Q: What surface does the minibinder cover on this target, a putative drug resistance transporter from Comamonas, or possibly one domain of it?

Target: MNRVQISSDKQNRTVHKASIDEPALLALAIDHVAQQLGLDSTAANVQVKAYVTSYQVGSLGDRKARIEVELIEGHEAANVALSAS

Starting binder: SPEDEERLRNLQFKAEMTRISLEIWQADLDAARRAGRTGAMPPEEARELAESLERRIADATRNLPEVEAQIAGLQ

The two are predicted to dock like this:
């Protein structure tokens, strides 16, 4: 015996949330830059530097984050200029 | 010495970035394989992406012990 008839449509909603900390942001940026250059950022002849900095946008002093990436590619025995040329 | 400490910091940073990239690339590899199976990505595109990730994972896995050995030698 049903004295109340209830029909419900459950709105199915999934919220996907992610946090990316600074080390992971730097790793992602390094990989992207390395891929653009055709470099292996893990190779012994590649030194990696990366960090977050900020810069001013617009005249109101708004600041934006920037990731600086430097991949330093060594070519065989660095300083081989002594090898007589 | 200041030079040795800077070299140590650079190597430690490289090792940290390499470990993080390995985690990210493994997750991306799993996702690419899943996308290829489900059709969320064209199968040829998924395969090319997976092969690229596999190469990067293999290279980093080979290189990381060498970086870690250099770190140990400076400590």

A: It covers a target helix running from Pro23 to Gln35, a loop from Asp40 to Ala44 and a strand from Val46 to Ala50. The binder's first helix lies across all three, and its second reaches the target helix and loop. Every structure and binding outcome here is a prediction, with no measured affinity behind it.

Q: Round one mutates the binder's Ser21 to Asp and Arg56 to Tyr. What happens?

A: Ser21 grazes target Ala27, and Arg56 forms a salt bridge with target Asp31. The pair is computed to be strongly unfavorable, with no reliable pose. Removing a positive charge and adding a negative one near Asp31 may be the cause.

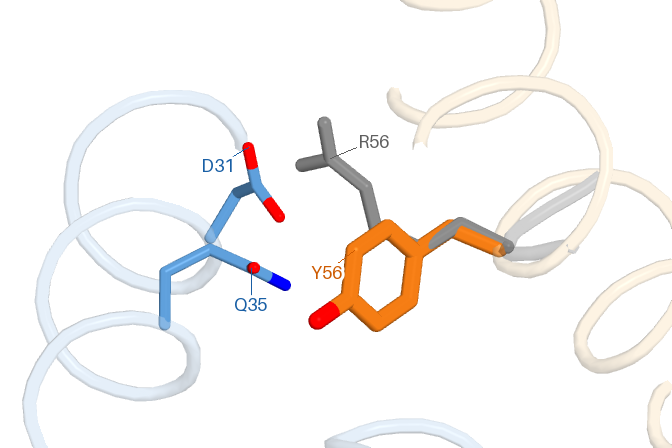
Arg56 to Tyr, overlaid on the earlier pose near target Asp31 and Gln35, with old side chains gray, new ones orange and target residues blue. Only one of the repeated predictions is pictured each time, with dashes for its possible hydrogen bonds; the text goes by what most predictions agree on, which may be fewer bonds.

Q: What about Glu6 to Ala with Ser52 to Tyr?

A: Glu6 brushes target Lys49, and Ser52 brushes target Gln35. The variant comes out far behind in the prediction. Its placement is uncertain, and such light contacts do not explain why.

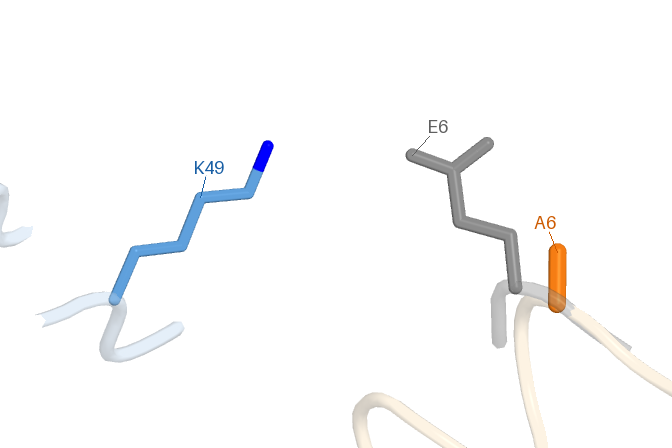
Glu6 to Ala, overlaid on the earlier pose near target Lys49.

Q: And Glu16 to Asp with Ile20 to Arg?

A: Glu16 skims target Pro23, while Ile20 rests on target Pro23, Ala24 and Ala27. Predicted binding is about unchanged, so the starting design stays. Asp16 has no lasting contact. Arg20 keeps Pro23 and forms a salt bridge with target Asp21, perhaps offsetting the lost packing.

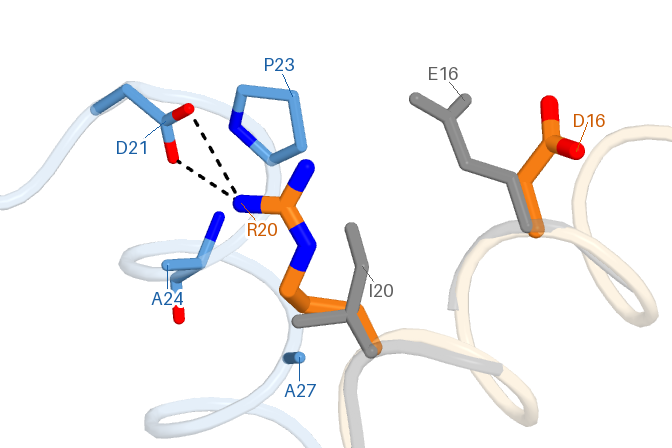
Ile20 to Arg and Glu16 to Asp, with target Asp21, Pro23, Ala24 and Ala27.

Q: How do Trp25 to Tyr and Arg56 to His fare?

A: Both original residues engage target Asp31, Trp25 by packing and a hydrogen bond, Arg56 by its salt bridge. The mutations are predicted to impair binding. Tyr25 keeps both interactions and binder Ser21 gains a hydrogen bond to Asp31, but His56 loses touch and binder Ala60 leaves target Thr42. The missing salt bridge is a plausible cause.

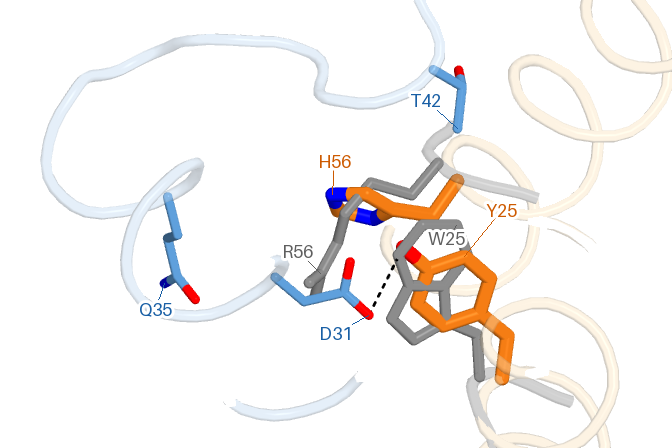
Trp25 to Tyr and Arg56 to His, with target Asp31, Gln35 and Thr42.

Q: Round five combines Glu16 to Ala with Ala60 to Leu. What follows?

A: Glu16 sits at the edge of target Pro23, and Ala60 lies against target Thr42. This is computed to be highly unfavorable, leaving no dependable pose. Leucine may be too bulky beside the loop, though its effect is not isolated.

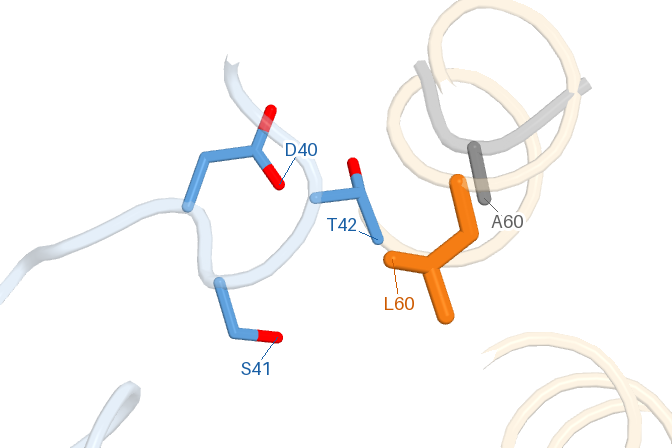
Ala60 to Leu, overlaid on the earlier pose near target Asp40, Ser41 and Thr42.

Q: What of Asn10 to Leu with Glu16 to Arg?

A: Asn10 lightly touches target Gln47 and Lys49, and Glu16 target Pro23. The pair comes out ahead in the prediction and becomes the working design. Leu10 packs against Lys49, while Arg16 still only grazes Pro23. Leucine probably suits the hydrocarbon stem of lysine, but either mutation could contribute.

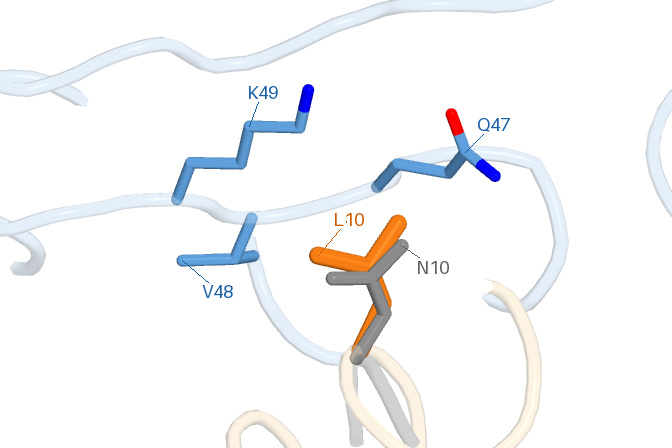
Asn10 to Leu, with target Gln47, Val48 and Lys49.

Q: Next come Arg7 to Gln and Phe13 to Met. How do they do?

A: Arg7 has no stable target contact, whereas Phe13 nestles among target Leu26, Ile30, Val48, Lys49 and Ala50. The mutations are predicted to impair binding severely, and the pose is unsure. Flexible methionine may fill this largely hydrophobic site less well than a flat ring.

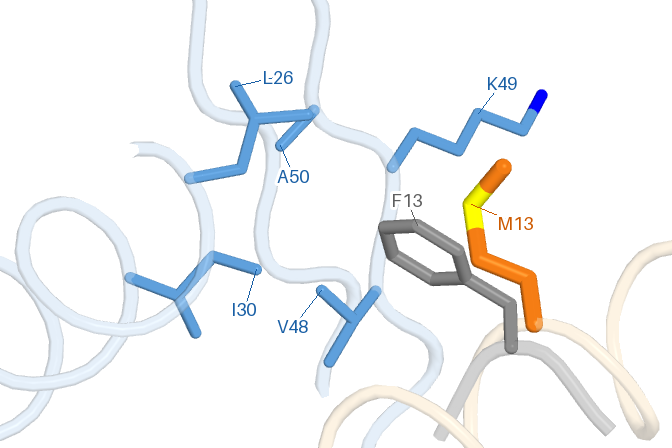
Phe13 to Met, with target Leu26, Ile30, Val48, Lys49 and Ala50.

Q: And Glu6 to Asn with Ala60 to Thr?

A: Glu6 just reaches target Lys49, and Ala60 meets target Thr42. The variant falls far behind in the prediction, without a settled pose. Branched threonine may crowd the loop, or Glu6's charge may matter more than its contact suggests.

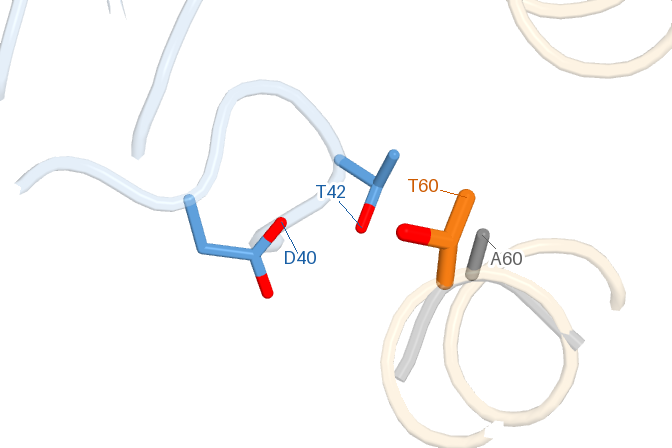
Ala60 to Thr, overlaid on the earlier pose near target Asp40 and Thr42.

Q: What do Lys14 to Arg and Met17 to Ser do?

A: Lys14 lies along target Thr42 and hydrogen-bonds to the backbone of target Ala43 and Val46. Met17 covers target Pro23, Leu26, Ala27 and Ile30. The pair is computed to be very unfavorable, with no trustworthy pose. Serine likely leaves a hydrophobic gap, and arginine's broad tip may fit the backbone poorly.

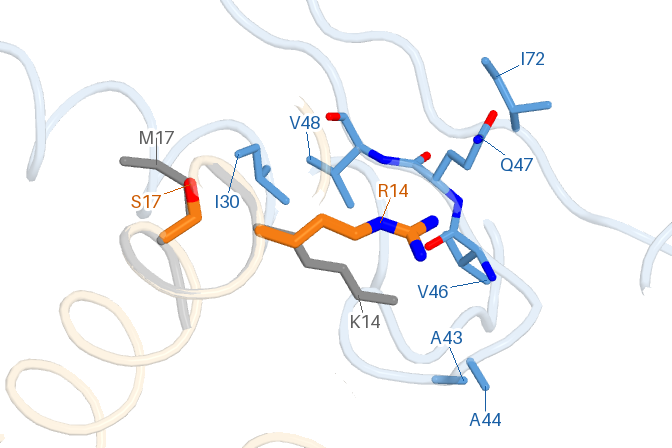
Met17 to Ser and Lys14 to Arg, overlaid on the earlier pose near target Ile30, Ala43, Ala44, Val46, Gln47, Val48 and Ile72.

Q: Round ten brings Ile20 to Val and Asp59 to Arg. What is the result?

A: Ile20 rests on target Pro23, Ala24 and Ala27, and Asp59 sits near the like charge of target Asp40. The prediction comes out about level, and neither mutation is kept. Val20 retains the same partners and Arg59 forms a salt bridge with Asp40, so the contacts do not explain the lack of gain.

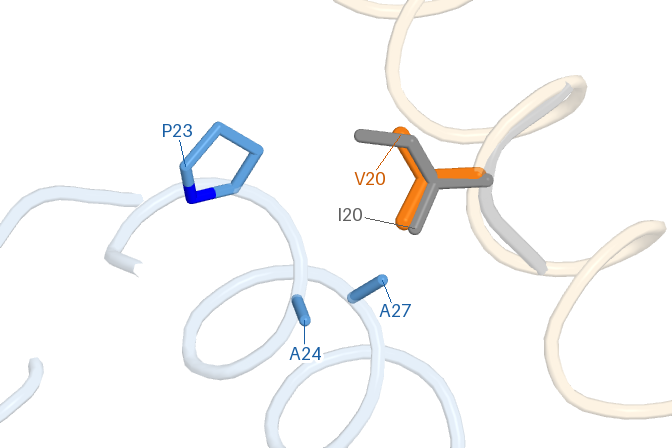
Ile20 to Val, with target Pro23, Ala24 and Ala27.

Q: How about Arg16 to Glu with Ile20 to Asn?

A: Arg16 brushes target Pro23, and Ile20 covers that proline and target Ala24 and Ala27. This variant comes out behind in the prediction. Glu16 still brushes Pro23, but Asn20 only skims the patch, suggesting that a short polar side chain packs poorly there.

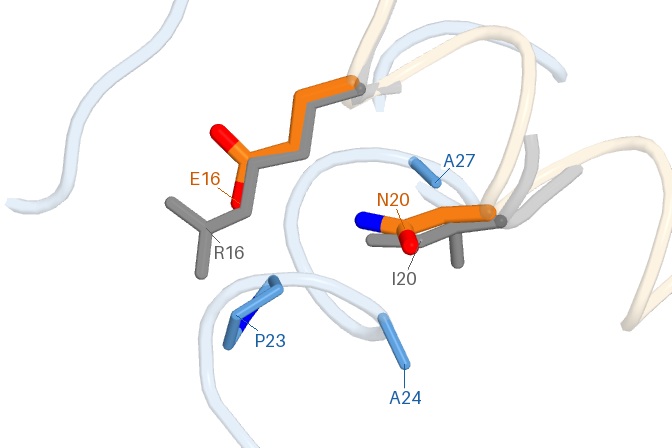
Ile20 to Asn and Arg16 to Glu, with target Pro23, Ala24 and Ala27.

Q: And Lys14 to His with Arg56 to Glu?

A: Lys14 grips target Thr42 and the nearby backbone, while Arg56, in this working design, hydrogen-bonds to target Gln35. The pair is predicted to impair binding greatly, and no convincing pose emerges. Histidine may lack lysine's reach, and glutamate may repel target Asp31.

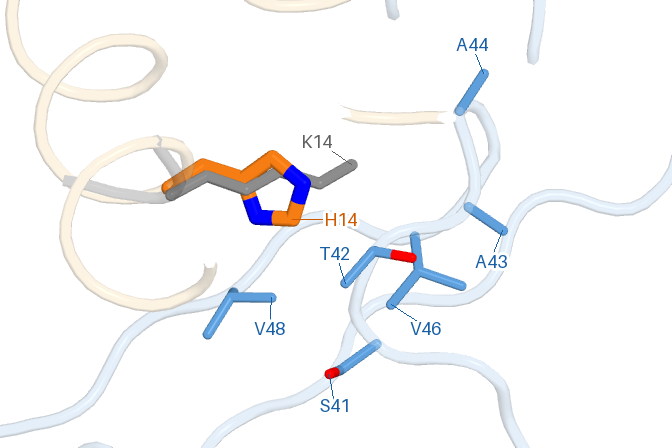
Lys14 to His, overlaid on the earlier pose near target Ser41, Thr42, Ala43, Ala44, Val46 and Val48.

Q: What happens with Phe13 to Leu and Trp25 to Arg?

A: Phe13 fills the site between the target's helix and strand, and Trp25 leans on target Asp31. The combination is computed to be sharply unfavorable, with an uncertain pose. Losing both aromatic rings probably costs packing that smaller leucine and charged arginine cannot replace.

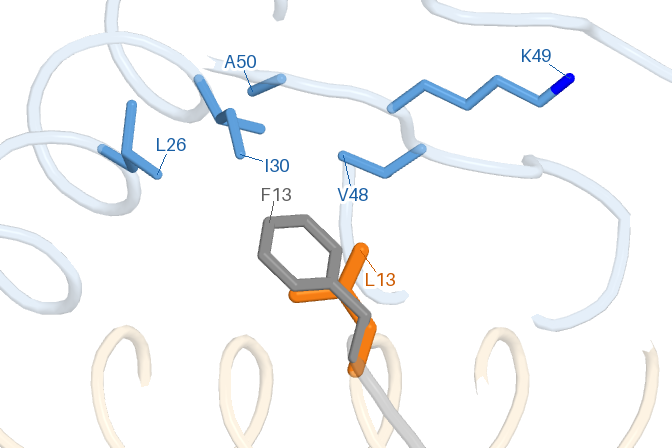
Phe13 to Leu, with target Leu26, Ile30, Val48, Lys49 and Ala50.

Q: And Arg7 to Ser with Phe13 to Gln?

A: Arg7 has no persistent partner, while Phe13 sits among target Leu26, Ile30, Val48 and their neighbors. The variant comes out far behind in the prediction and cannot be placed reliably. Every Phe13 replacement so far shares this outcome, suggesting the ring matters, although each has a companion mutation.

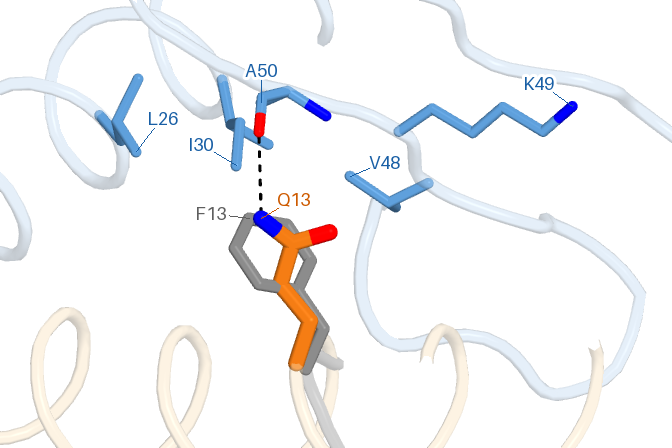
Phe13 to Gln, with target Leu26, Ile30, Val48, Lys49 and Ala50.

Q: Round fifteen pairs Glu48 to Arg with Ala60 to Gly. How does it fare?

A: Glu48 makes no regular target contact, and Ala60 presses on target Thr42. The pair is predicted to improve binding, and both join the working design. Arg48 also stays clear and Gly60 only grazes Thr42, but binder Arg56 now packs against target Gln35, and binder Asp59 against target Asp40. Glycine may let the second helix settle closer, though the charge reversal could also help.

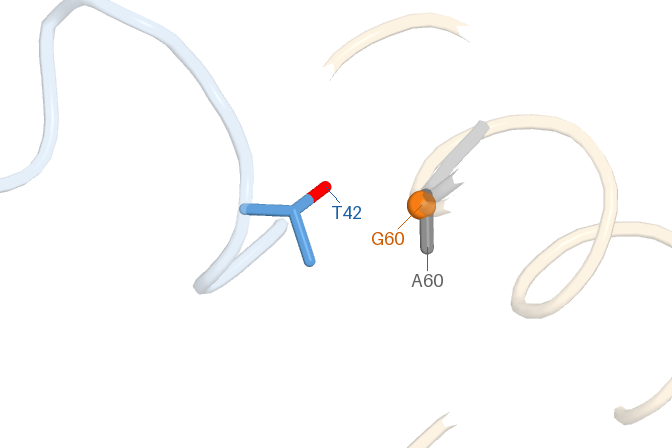
Ala60 to Gly, with target Thr42.

Q: What about Leu10 to Gln with Lys14 to Tyr?

A: Leu10 now lies against target Gln47 and Lys49, and Lys14 holds target Thr42 and the Ala43 and Val46 backbone. This is computed to be heavily unfavorable, with no firm pose. Tyrosine probably cannot reproduce lysine's hydrogen bonds, and glutamine offers less hydrophobic surface than leucine.

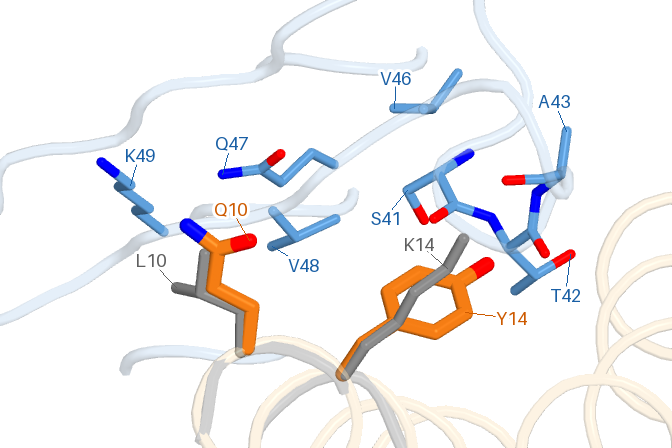
Lys14 to Tyr and Leu10 to Gln, overlaid on the earlier pose near target Ser41, Thr42, Ala43, Val46, Gln47, Val48 and Lys49.

Q: And Asp59 to Asn with Asn63 to Leu?

A: Asp59 presses against like-charged target Asp40. Asn63 hydrogen-bonds to Asp40 and to the side chain and backbone of target Thr42, on which it also packs. The variant lands far behind in the prediction. Asn59 hydrogen-bonds to Asp40 and Leu63 packs on target Thr42, Ala43 and Ala44, but binder Thr18 loses Thr42. Leucine's packing apparently cannot replace Asn63's hydrogen bonds.

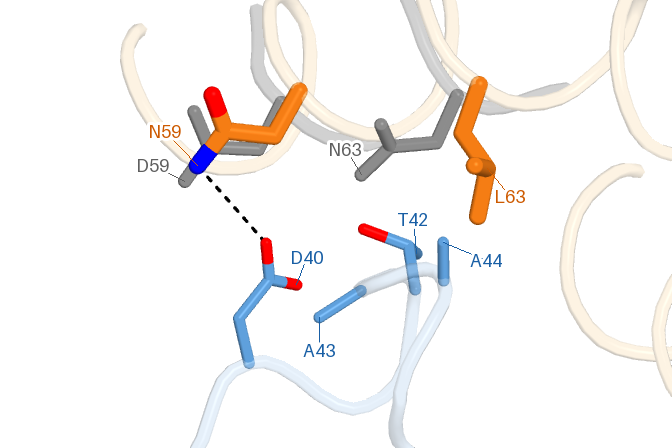
Asn63 to Leu and Asp59 to Asn, with target Asp40, Thr42, Ala43 and Ala44.

Q: How does Arg16 to Glu do with Asp59 to Asn?

A: Arg16 now packs on target Pro23, and Asp59 abuts target Asp40. The pair is computed to be favorable, and both enter the working design. Glu16 merely brushes Pro23, while Asn59 stays against Asp40 without the like charge, plausibly easing repulsion. Round ten also removes that charge without gain, so the side chain or its surroundings may matter too. This result points to Leu63 as the previous round's liability.

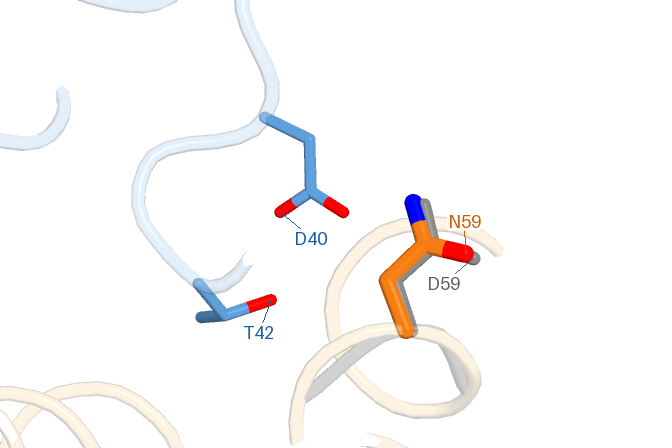
Asp59 to Asn, with target Asp40 and Thr42.

Q: What of Lys14 to Asp with Ile20 to Val?

A: Lys14 contacts target Thr42 and the Ala43 and Val46 backbone, and Ile20 covers target Pro23, Ala24 and Ala27. The mutations are predicted to impair binding badly, leaving no credible pose. Val20 appears tolerated in round ten, so suspicion falls on aspartate, which is short and cannot donate hydrogen bonds to backbone carbonyls.

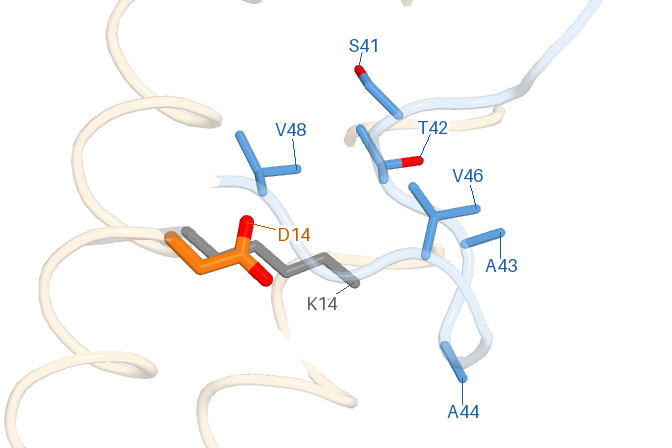
Lys14 to Asp, overlaid on the earlier pose near target Ser41, Thr42, Ala43, Ala44, Val46 and Val48.

Q: Which design is best overall?

A: The working design from round eighteen comes out far ahead of the start in the prediction, with a confidently modelled interface. It carries Asn10 to Leu, Glu48 to Arg, Asp59 to Asn and Ala60 to Gly, with position 16 back at Glu.

Final binder: SPEDEERLRLLQFKAEMTRISLEIWQADLDAARRAGRTGAMPPEEARRLAESLERRIANGTRNLPEVEAQIAGLQ

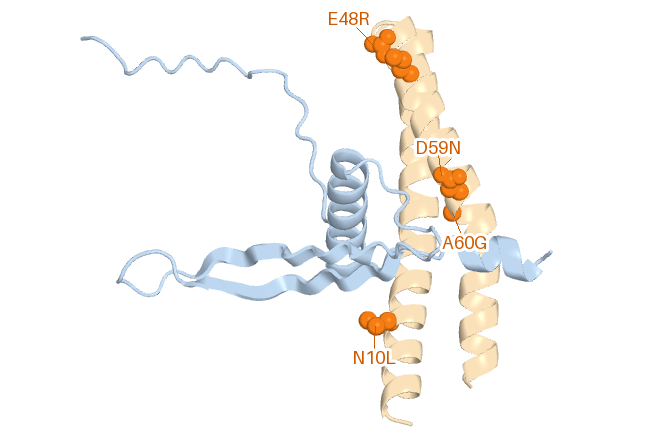
The whole final complex, target pale blue and binder pale orange, with side chains that differ from the start as orange spheres.

Q: What does this target want from a binder?

A: The predictions favor hydrophobic cover on the target's helix and strand: aromatic Phe13 between them, Met17 and Ile20 on the helix, and Leu10 along target Gln47 and Lys49. Position 20 appears to accept valine or arginine too.

At the polar sites, they favor Lys14 reaching the backbone of target Ala43 and Val46, Trp25 and Arg56 engaging target Asp31, and Asn63 hydrogen-bonding to target Asp40 and Thr42. Neutral Asn59 and tiny Gly60 suit the same loop.

Since mutations come in pairs, individual effects remain inferences. The predictions argue against replacing Phe13, Lys14 or Arg56, putting short polar residues at 17 or 20, adding bulk at 60, or trading Asn63's hydrogen bonds for hydrophobic packing.